Reading a Helical Binder Against a GntR-Family Regulator, One Substitution at a Time

The target is a bacterial transcriptional regulator of the GntR family, possibly one domain of the full protein. Regulators of this family typically bind DNA and switch genes on or off.

Target sequence: MFTVDPKSSLPIYEQLVAQIIRAIARGLLRSGEQMPSVRELASTLLVNPNTVSRAYQELESRNFIVTMRGKGSFISDLPIEHVKQAAILPHVQTLCTVANELSISNADLYQLLIQTREDSSC

The binder is a 94-residue helical minibinder.

Starting design: SRRRLRRGQLALARLAALFLDLRGEEELAERVLEVFRRGSLEEIREAFSREELRRIAEMLEEGVESIEESATFSEEEKEEARRYFREVRALAER

Structure prediction before any mutation:
Amino acid sequence: MFTVDPKSSLPIYEQLVAQIIRAIARGLLRSGEQMPSVRELASTLLVNPNTVSRAYQELESRNFIVTMRGKGSFISDLPIEHVKQAAILPHVQTLCTVANELSISNADLYQLLIQTREDSSC
Amino acid sequence: SRRRLRRGQLALARLAALFLDLRGEEELAERVLEVFRRGSLEEIREAFSREELRRIAEMLEEGVESIEESATFSEEEKEEARRYFREVRALAER
């Protein structure tokens, strides 16, 4: 079953978009490889096909996939660093939002980030 | 130190890992990608519990269906995927 973050206010299709971008960044699918069909992914995730279709439209508008008529959707030829930055950006935005809400200084935030990166469990 | 996977086998392993990841089993997805890429059925049998192999086999089955629908895989590559799925499923049934 597709896992929706119950704390997120993002529409389900946006959550799917973010997860697919992260999966590409992690190497689960590579440039030129074919995405599963909308029907197949919707069946596998137990999600409305319209939600998957909308996620694919968003991925295409952001140039993460290219749809080839009669053949399906394929991972775009993007630099891996671009995909990695796109994958991490929502998390950075959330971090910045929470840090601002808590009045955490940039110095303290950078130190927390360094310490967190040194923890192998990250 | 491992045999190179054929295109149909690699595509299937990656689809199964993608499906597991999107279903919230991120740690299992990463282990699938790592272990299946190295290729031997013995390594697969040793790396995963029977319950994990059953879940993996379910996702491999979905992956075979996706590959079967594709216009870009050859019949040989589709057969590679079908065979690989059956081999891994047999491990889950022991």

In the modelled complex, the binder's helix 1 does much of the work. Its L15, L18, F19 and L22 form an apolar stripe over the target's L16, I20, L29, P36, L41, T44 and L45. Charged residues flank the stripe: binder R14 pairs with target E33, while binder D21 and E30 pair with target R26. Binder L33, on helix 2, covers target L28. Helix 4 brings M59, E62, E65 and E69 close to target S37, E40 and T44, and the loop after it (S70, A71, T72) reaches target Q34, K71 and F74.

Structures and outcomes alike are computed, by comparing modelled interfaces, and none is measured. Whether any of these designs really binds is unknown. Each mutant below is compared with the parent, meaning the best design so far, which at first is the starting design.

1. The first mutant carries two substitutions, R14→M on helix 1 and E30→M on helix 2. In the parent, R14 packs on target R30 and E33 and forms a salt bridge with E33, though R30 is a like charge nearby. E30 packs on target R26 and forms a salt bridge with it. Can methionine stand in for both charges? Prediction: binding is strongly reduced, and the parent stays. The mutant has no reliably placed interface, so no new contacts can be read. A likely reason is that methionine, being uncharged, can replace neither salt bridge, but the pair doesn't show which loss matters more.

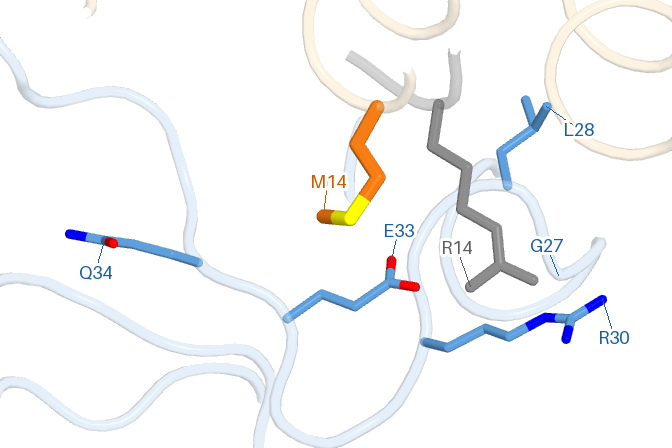
Close-up of R14→M with target G27, L28, R30, E33 and Q34; the old side chain is gray, the new one orange and the target's residues blue. Each close-up shows one of several predicted models, with close polar atoms joined by dashes; a bond that most other predictions lack is treated as absent in the text.

2. Next come L22→F on helix 1 and M59→S on helix 4. L22 packs on target L16, Q19, I20 and L45, and M59 packs on target T44. Does a larger ring at one position and a small polar group at the other suit this surface? Prediction: the mutant is expected to be a weaker binder, so neither substitution is kept. Its pose is too uncertain to show what F22 or S59 touches. Both changes alter the size of an apolar side chain, which may disturb the packing, but their effects can't be separated here.

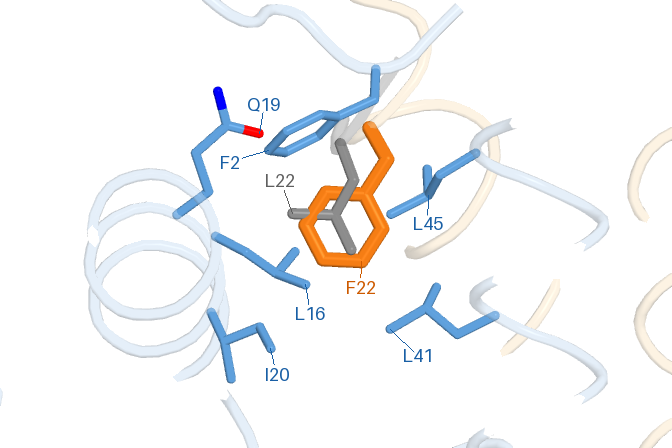
Close-up of L22→F with target F2, L16, Q19, I20, L41 and L45.

3. This mutant has one substitution, L33→E on helix 2. In the parent, L33 packs on target L28. What happens when an acid faces that leucine? Prediction: the change is predicted to diminish binding severely, and L33 remains. The model doesn't settle on an interface for E33. The probable cause is polarity, since a charged side chain gains little beside an apolar one.

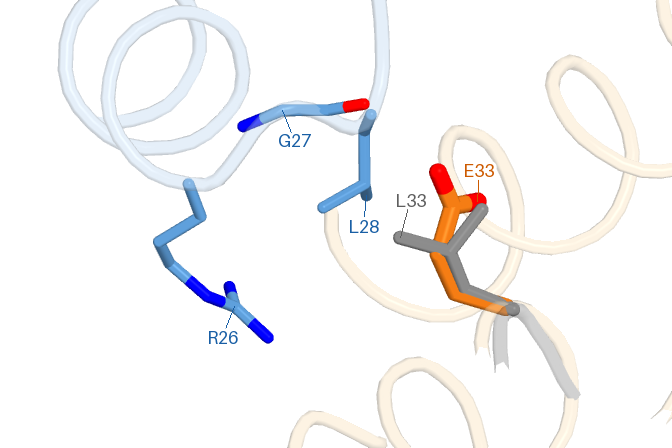
Close-up of L33→E, laid onto the earlier design's pose, with target R26, G27 and L28.

4. Here L15→A shortens a helix 1 side chain that packs on target P36. Is alanine enough to cover the proline? Prediction: binding is much reduced, and the parent is unchanged. The mutant's interface isn't dependably modelled, so A15 has no contacts to report. Alanine is apolar like leucine but much smaller, so it probably leaves P36 poorly covered.

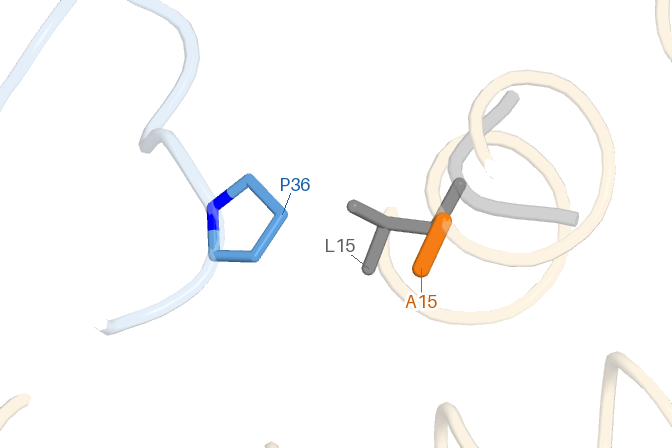
Close-up of L15→A with target P36.

5. The substitution R23→Q sits near the end of the helix 1 stripe. R23 packs on target M1, and its side chain hydrogen-bonds to the backbone of target T44. Does the position need its positive charge? Prediction: binding is improved, and Q23 is carried forward in the new parent. Q23 packs on target M1 and L45, and its own backbone hydrogen-bonds to target T3. These neighbors are uncharged, so a neutral polar side chain may simply suit them better than arginine.

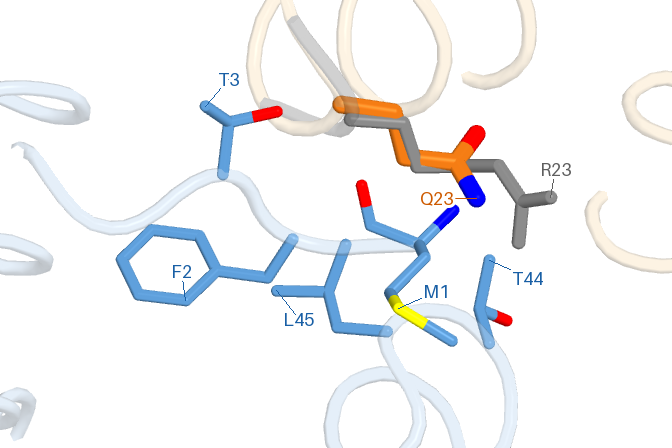
Close-up of R23→Q with target M1, F2, T3, T44 and L45.

6. With Q23 in place, L22→Y puts an aromatic ring with a hydroxyl where leucine packs on target Q19, I20 and L45. Can the site take it? Prediction: the mutant is expected to be a far weaker binder, and L22 stays. No trustworthy pose shows where Y22 goes. Tyrosine is bulkier and more polar than leucine, and either property could upset this apolar contact.

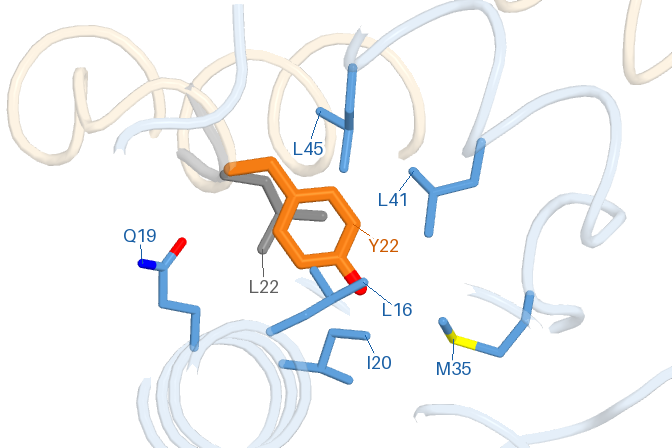
Close-up of L22→Y, laid onto the earlier design's pose, with target L16, Q19, I20, M35, L41 and L45.

7. Now R14→Y is tested alone. In the current parent, the side chain of R14 hydrogen-bonds to the backbone of target G27 and L28, packs on R30 and E33, and forms a salt bridge with E33. Can a large aromatic side chain do the same job? Prediction: a large loss of binding is predicted, so R14 is retained. Contacts for Y14 can't be read with confidence. Tyrosine has no positive charge to offer E33, which is the likeliest problem.

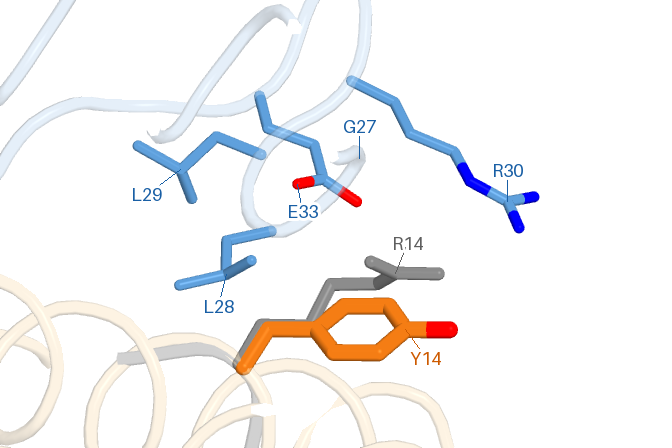
Close-up of R14→Y, laid onto the earlier design's pose, with target G27, L28, L29, R30 and E33.

8. On helix 4, M59→L swaps one apolar side chain for another. M59 makes only slight contact with target T44 in this parent. Does so light a contact leave room for change? Prediction: binding is greatly reduced, and M59 is kept. The mutant's interface is left unresolved. The contacts don't explain so large an effect from so small a change.

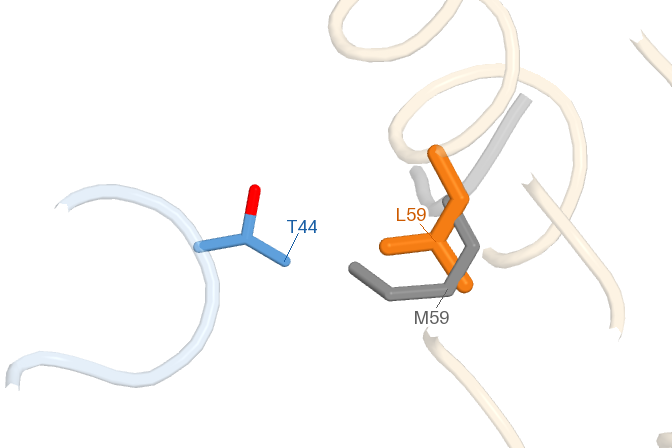
Close-up of M59→L with target T44.

9. The substitution D21→E keeps the negative charge on helix 1 but lengthens the side chain. D21 forms a salt bridge with target R26 and packs on target L28. Is charge all that counts? Prediction: the mutant is expected to be a much weaker binder, and D21 stays. E21 can't be placed reliably. Since the charge is unchanged, the extra length is the likely fault.

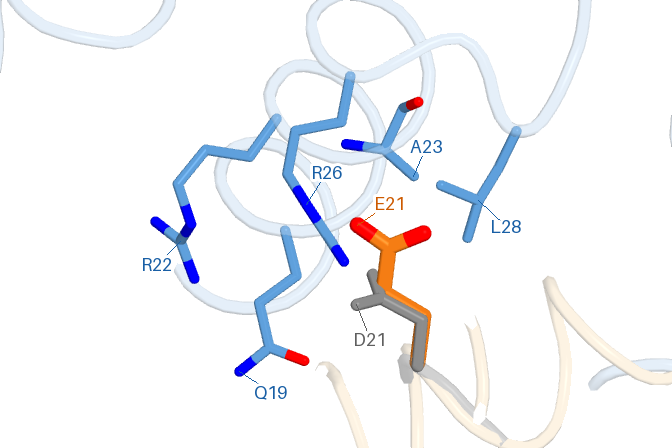
Close-up of D21→E, laid onto the earlier design's pose, with target Q19, R22, A23, R26 and L28.

10. Two neighbors of target L28 change together: D21→S on helix 1 and L33→I on helix 2. D21 also holds its salt bridge with target R26. Does losing that charge matter if the side chain gets smaller and the helix 2 residue stays apolar? Prediction: binding is essentially unchanged, so the parent is kept. S21 grazes target A23 and L28, and I33 only lightly meets L28. Both new side chains are compact enough to fit, which may be why the pair is tolerated, though one change could be masking the other.

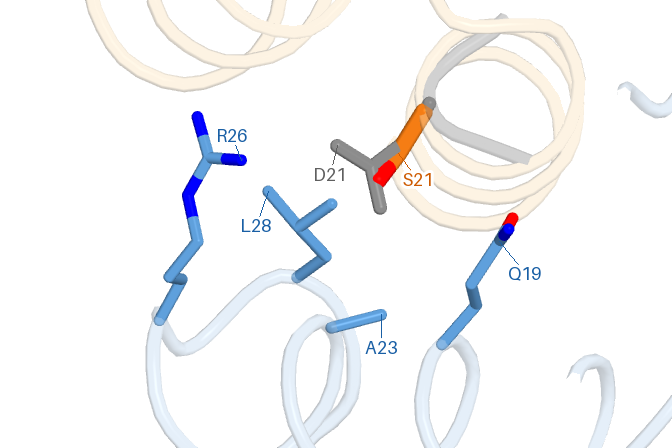
Close-up of D21→S with target Q19, A23, R26 and L28.

11. L22→F returns, this time alone and in the parent with Q23. L22 packs on target Q19, I20 and L45. Does phenylalanine, with no hydroxyl, fare well here? Prediction: this substitution is predicted to diminish binding heavily, and leucine remains. Again no firm interface emerges. The ring's size and shape seem the likely obstacle, because phenylalanine is as apolar as the site could ask.

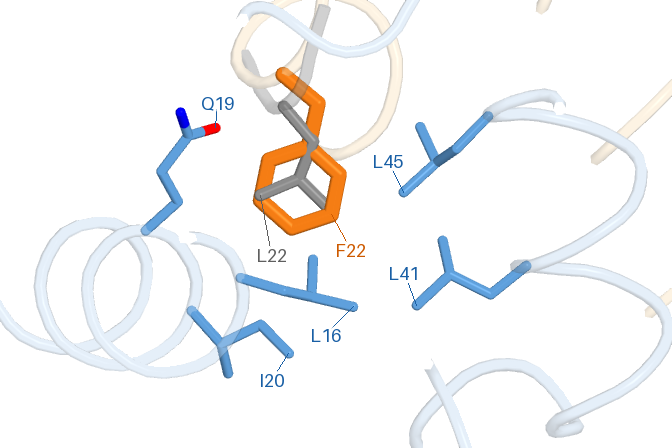
Close-up of L22→F with target L16, Q19, I20, L41 and L45.

12. E30→D shortens an acid on helix 2 that packs on target R26 and forms a salt bridge with it. Will the shorter acid still serve? Prediction: no real change in binding is predicted, and E30 stays in the parent. D30 keeps the salt bridge but not the packing. Elsewhere, binder A71 comes to pack on target K71, while the backbone of binder E26 loses a hydrogen bond to target R26. The retained negative charge probably accounts for the even result.

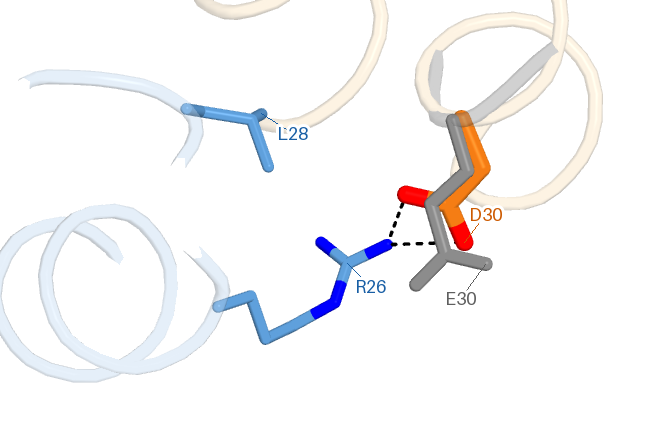
Close-up of E30→D with target R26 and L28.

13. On helix 4, E62→H replaces an acid that hydrogen-bonds to and packs on target T44, with the like charge of target E40 close by. What does histidine do between them? Prediction: the mutant is expected to be a stronger binder, and H62 joins Q23 in the new parent. H62 hydrogen-bonds to both E40 and T44 and still packs on T44. The side chain of Q23 now bonds to the backbone of target M1, and binder S66 packs on target P36. Removing a negative charge that faced E40 is a plausible reason for the gain.

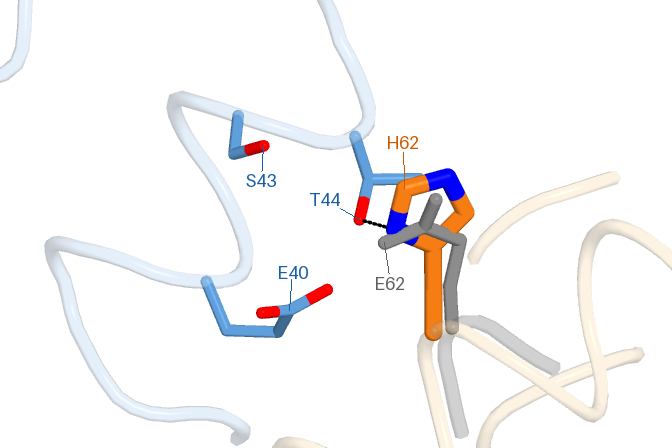
Close-up of E62→H with target E40, S43 and T44.

14. This mutant combines L18→E on helix 1 with E30→K on helix 2. L18 packs on target L29 and P36, while E30 packs on and forms a salt bridge with target R26. Can the interface absorb a charge in the stripe and a reversed charge beside it? Prediction: binding is drastically reduced, and neither substitution is adopted. The complex isn't modelled with any certainty. An acid suits apolar L29 and P36 poorly, and lysine would repel R26; the pair can't apportion the damage.

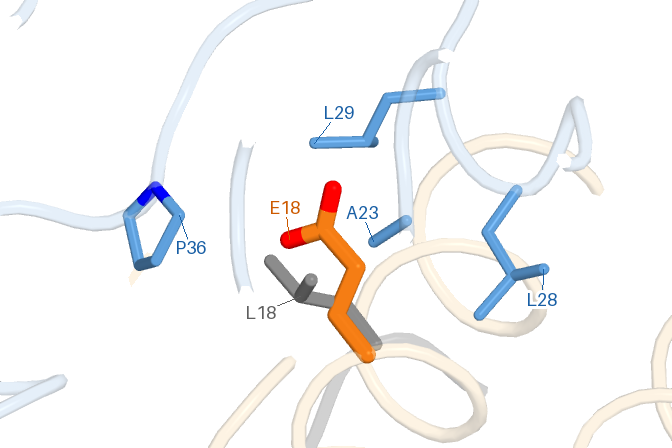
Close-up of L18→E, laid onto the earlier design's pose, with target A23, L28, L29 and P36.

15. R86→E reverses a charge on helix 5, where R86 has no lasting contact with the target. Does a change so far from the interface register? Prediction: binding is unchanged, and R86 stays. E86 touches nothing on the target either. The side chain of Q23 switches its bond from the backbone of target M1 to that of T44. The lack of contact before and after fits the flat result.

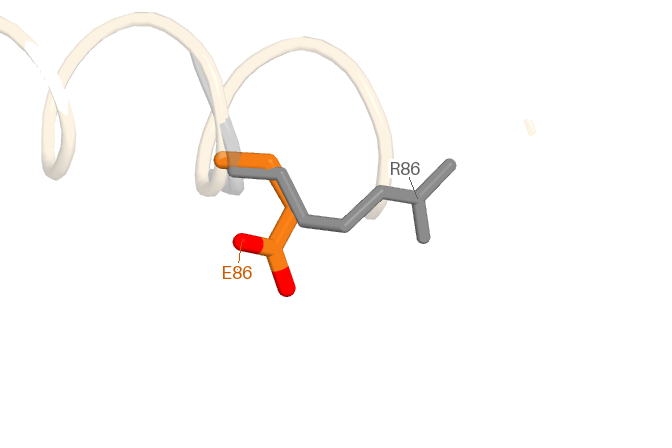
Close-up of R86→E, with no target residue near enough to be drawn.

16. E69→R reverses a charge on helix 4. E69 hydrogen-bonds to target S37 and forms a salt bridge with target R39, but sits near the like charge of target E40. Which sign does this mixed patch prefer? Prediction: the mutant is expected to bind about as well as the parent, which is kept. R69 forms a salt bridge with E40 and now lies near the like charge of R39. Q23 loses its bond to the M1 backbone, and S66 its packing on P36. One attraction and one repulsion are exchanged for another pair, which may be why little changes.

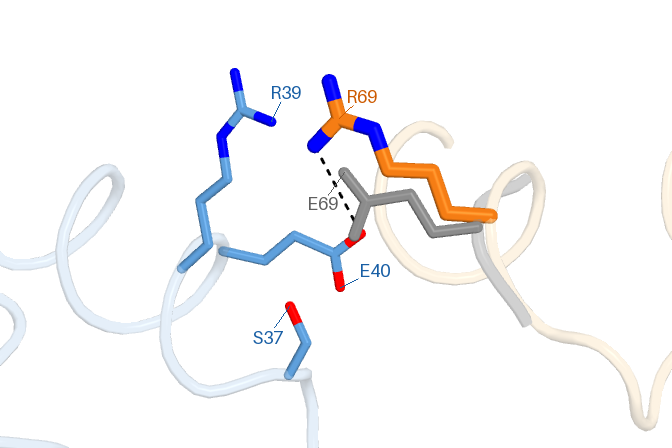
Close-up of E69→R with target S37, R39 and E40.

17. Two acids facing target R26 change at once: D21→R on helix 1 and E30→L on helix 2. Both form salt bridges with R26, D21 also packs on target L28, and E30 packs on R26. Can the interface do without either acid? Prediction: a severe drop in binding is predicted, and both acids remain. No settled pose reveals the new contacts. Together the substitutions remove both negative partners of R26 and add a positive charge, a likely but undivided cause.

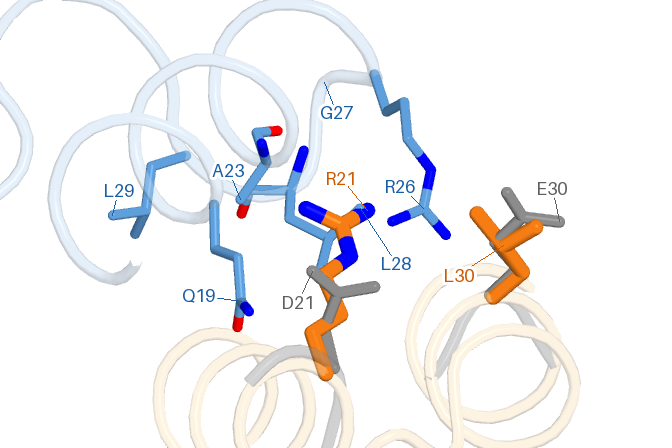
Close-up of D21→R and E30→L, laid onto the earlier design's pose, with target Q19, A23, R26, G27, L28 and L29.

18. In the loop after helix 4, A71→G and T72→S each trim a side chain. A71 packs on target K71; T72 hydrogen-bonds to target Q34 and packs on target K71 and F74. Is less bulk a help or a hindrance? Prediction: the pair is predicted to boost binding, and G71 and S72 enter the parent beside Q23 and H62. G71 only brushes target G70 and K71, while S72 keeps its bond to Q34 and its packing on F74. Elsewhere, L22 gains target L41 and loses L16, R14 no longer packs on R30, Q23 bonds to the backbone of T44 rather than M1, and S66 bonds to the backbone of S37. Smaller side chains may fit this loop more easily, but the contacts don't prove it or say which substitution helps.

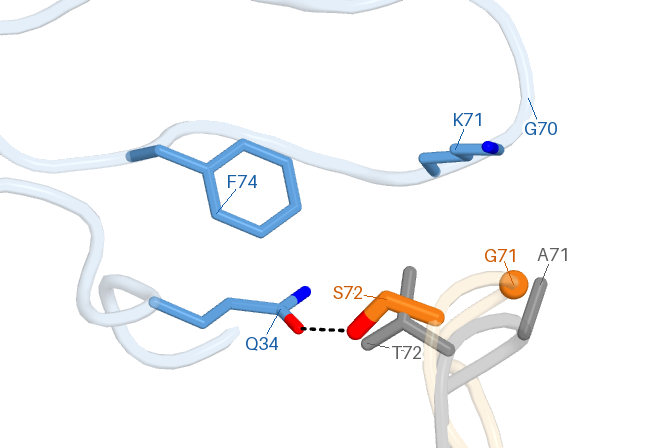
Close-up of A71→G and T72→S with target Q34, G70, K71 and F74.

19. The next mutant pairs R14→Q on helix 1 with S66→G on helix 4. R14 packs on and forms a salt bridge with target E33, and its side chain bonds to the backbone of L28. The side chain of S66 hydrogen-bonds to target S37, including its backbone. Are neutral or absent side chains enough? Prediction: the mutant is expected to be a far weaker binder, and the parent stands. Q14 still packs on and hydrogen-bonds to E33, and the backbone of G66 bonds to target E40. The backbone of Q23 gains a bond to T3, but E65 no longer packs on E40 and S70 loses its bond to the backbone of K71. The lost salt bridge and the lost serine side chain are both plausible causes.

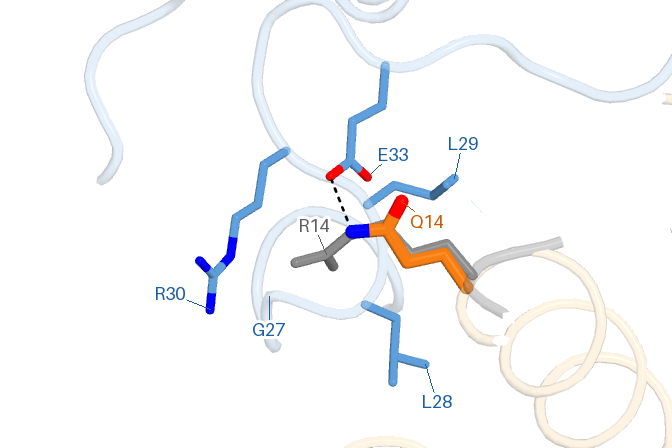
Close-up of R14→Q with target G27, L28, L29, R30 and E33.

The best design overall is therefore the parent that carries R23→Q, E62→H, A71→G and T72→S. It is predicted to bind far better than the starting design.

Final design: SRRRLRRGQLALARLAALFLDLQGEEELAERVLEVFRRGSLEEIREAFSREELRRIAEMLEHGVESIEESGSFSEEEKEEARRYFREVRALAER

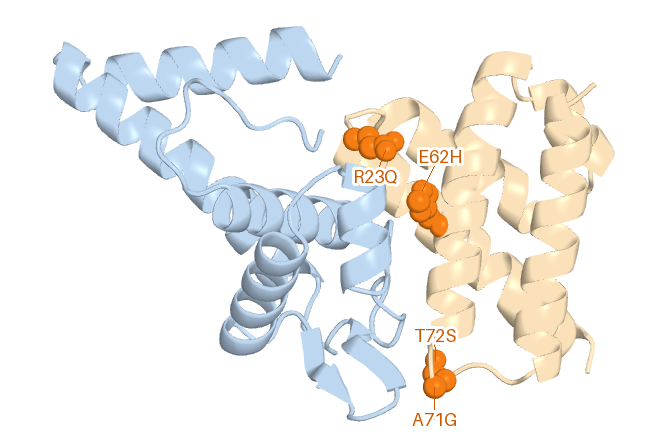
The whole final complex, with the target pale blue, the binder pale orange and the side chains that differ from the start shown as orange spheres.

What does this target want from a binder? The predictions favor a leucine stripe on helix 1. L15 needs more bulk than alanine, and L22 does worse as either aromatic tried. L18 probably belongs to the same rule, though its only test came with a second change. On helix 2, position 33 should stay apolar: glutamate fails there, while isoleucine is tolerated alongside D21→S.

Around the stripe, charge should match the target. Arginine is favored at 14, near E33; tyrosine alone fails, and methionine and glutamine fail in company. An acid is favored at 30, facing R26, where aspartate serves as well as glutamate; the uncharged and positive replacements fail only in pairs. Position 21 seems to dislike longer side chains, since glutamate fails alone, while serine passes in a pair.

Neutral glutamine suits position 23, and histidine suits 62, beside E40. Position 59 favors methionine over leucine for reasons the contacts don't show. Small residues at 71 and 72 are favored as a pair. Position 69 accepts either charge, and 86 has little influence. Above all, the predictions advise against putting charge on the apolar stripe, crowding L22 with a ring, or removing the partners of E33 and R26.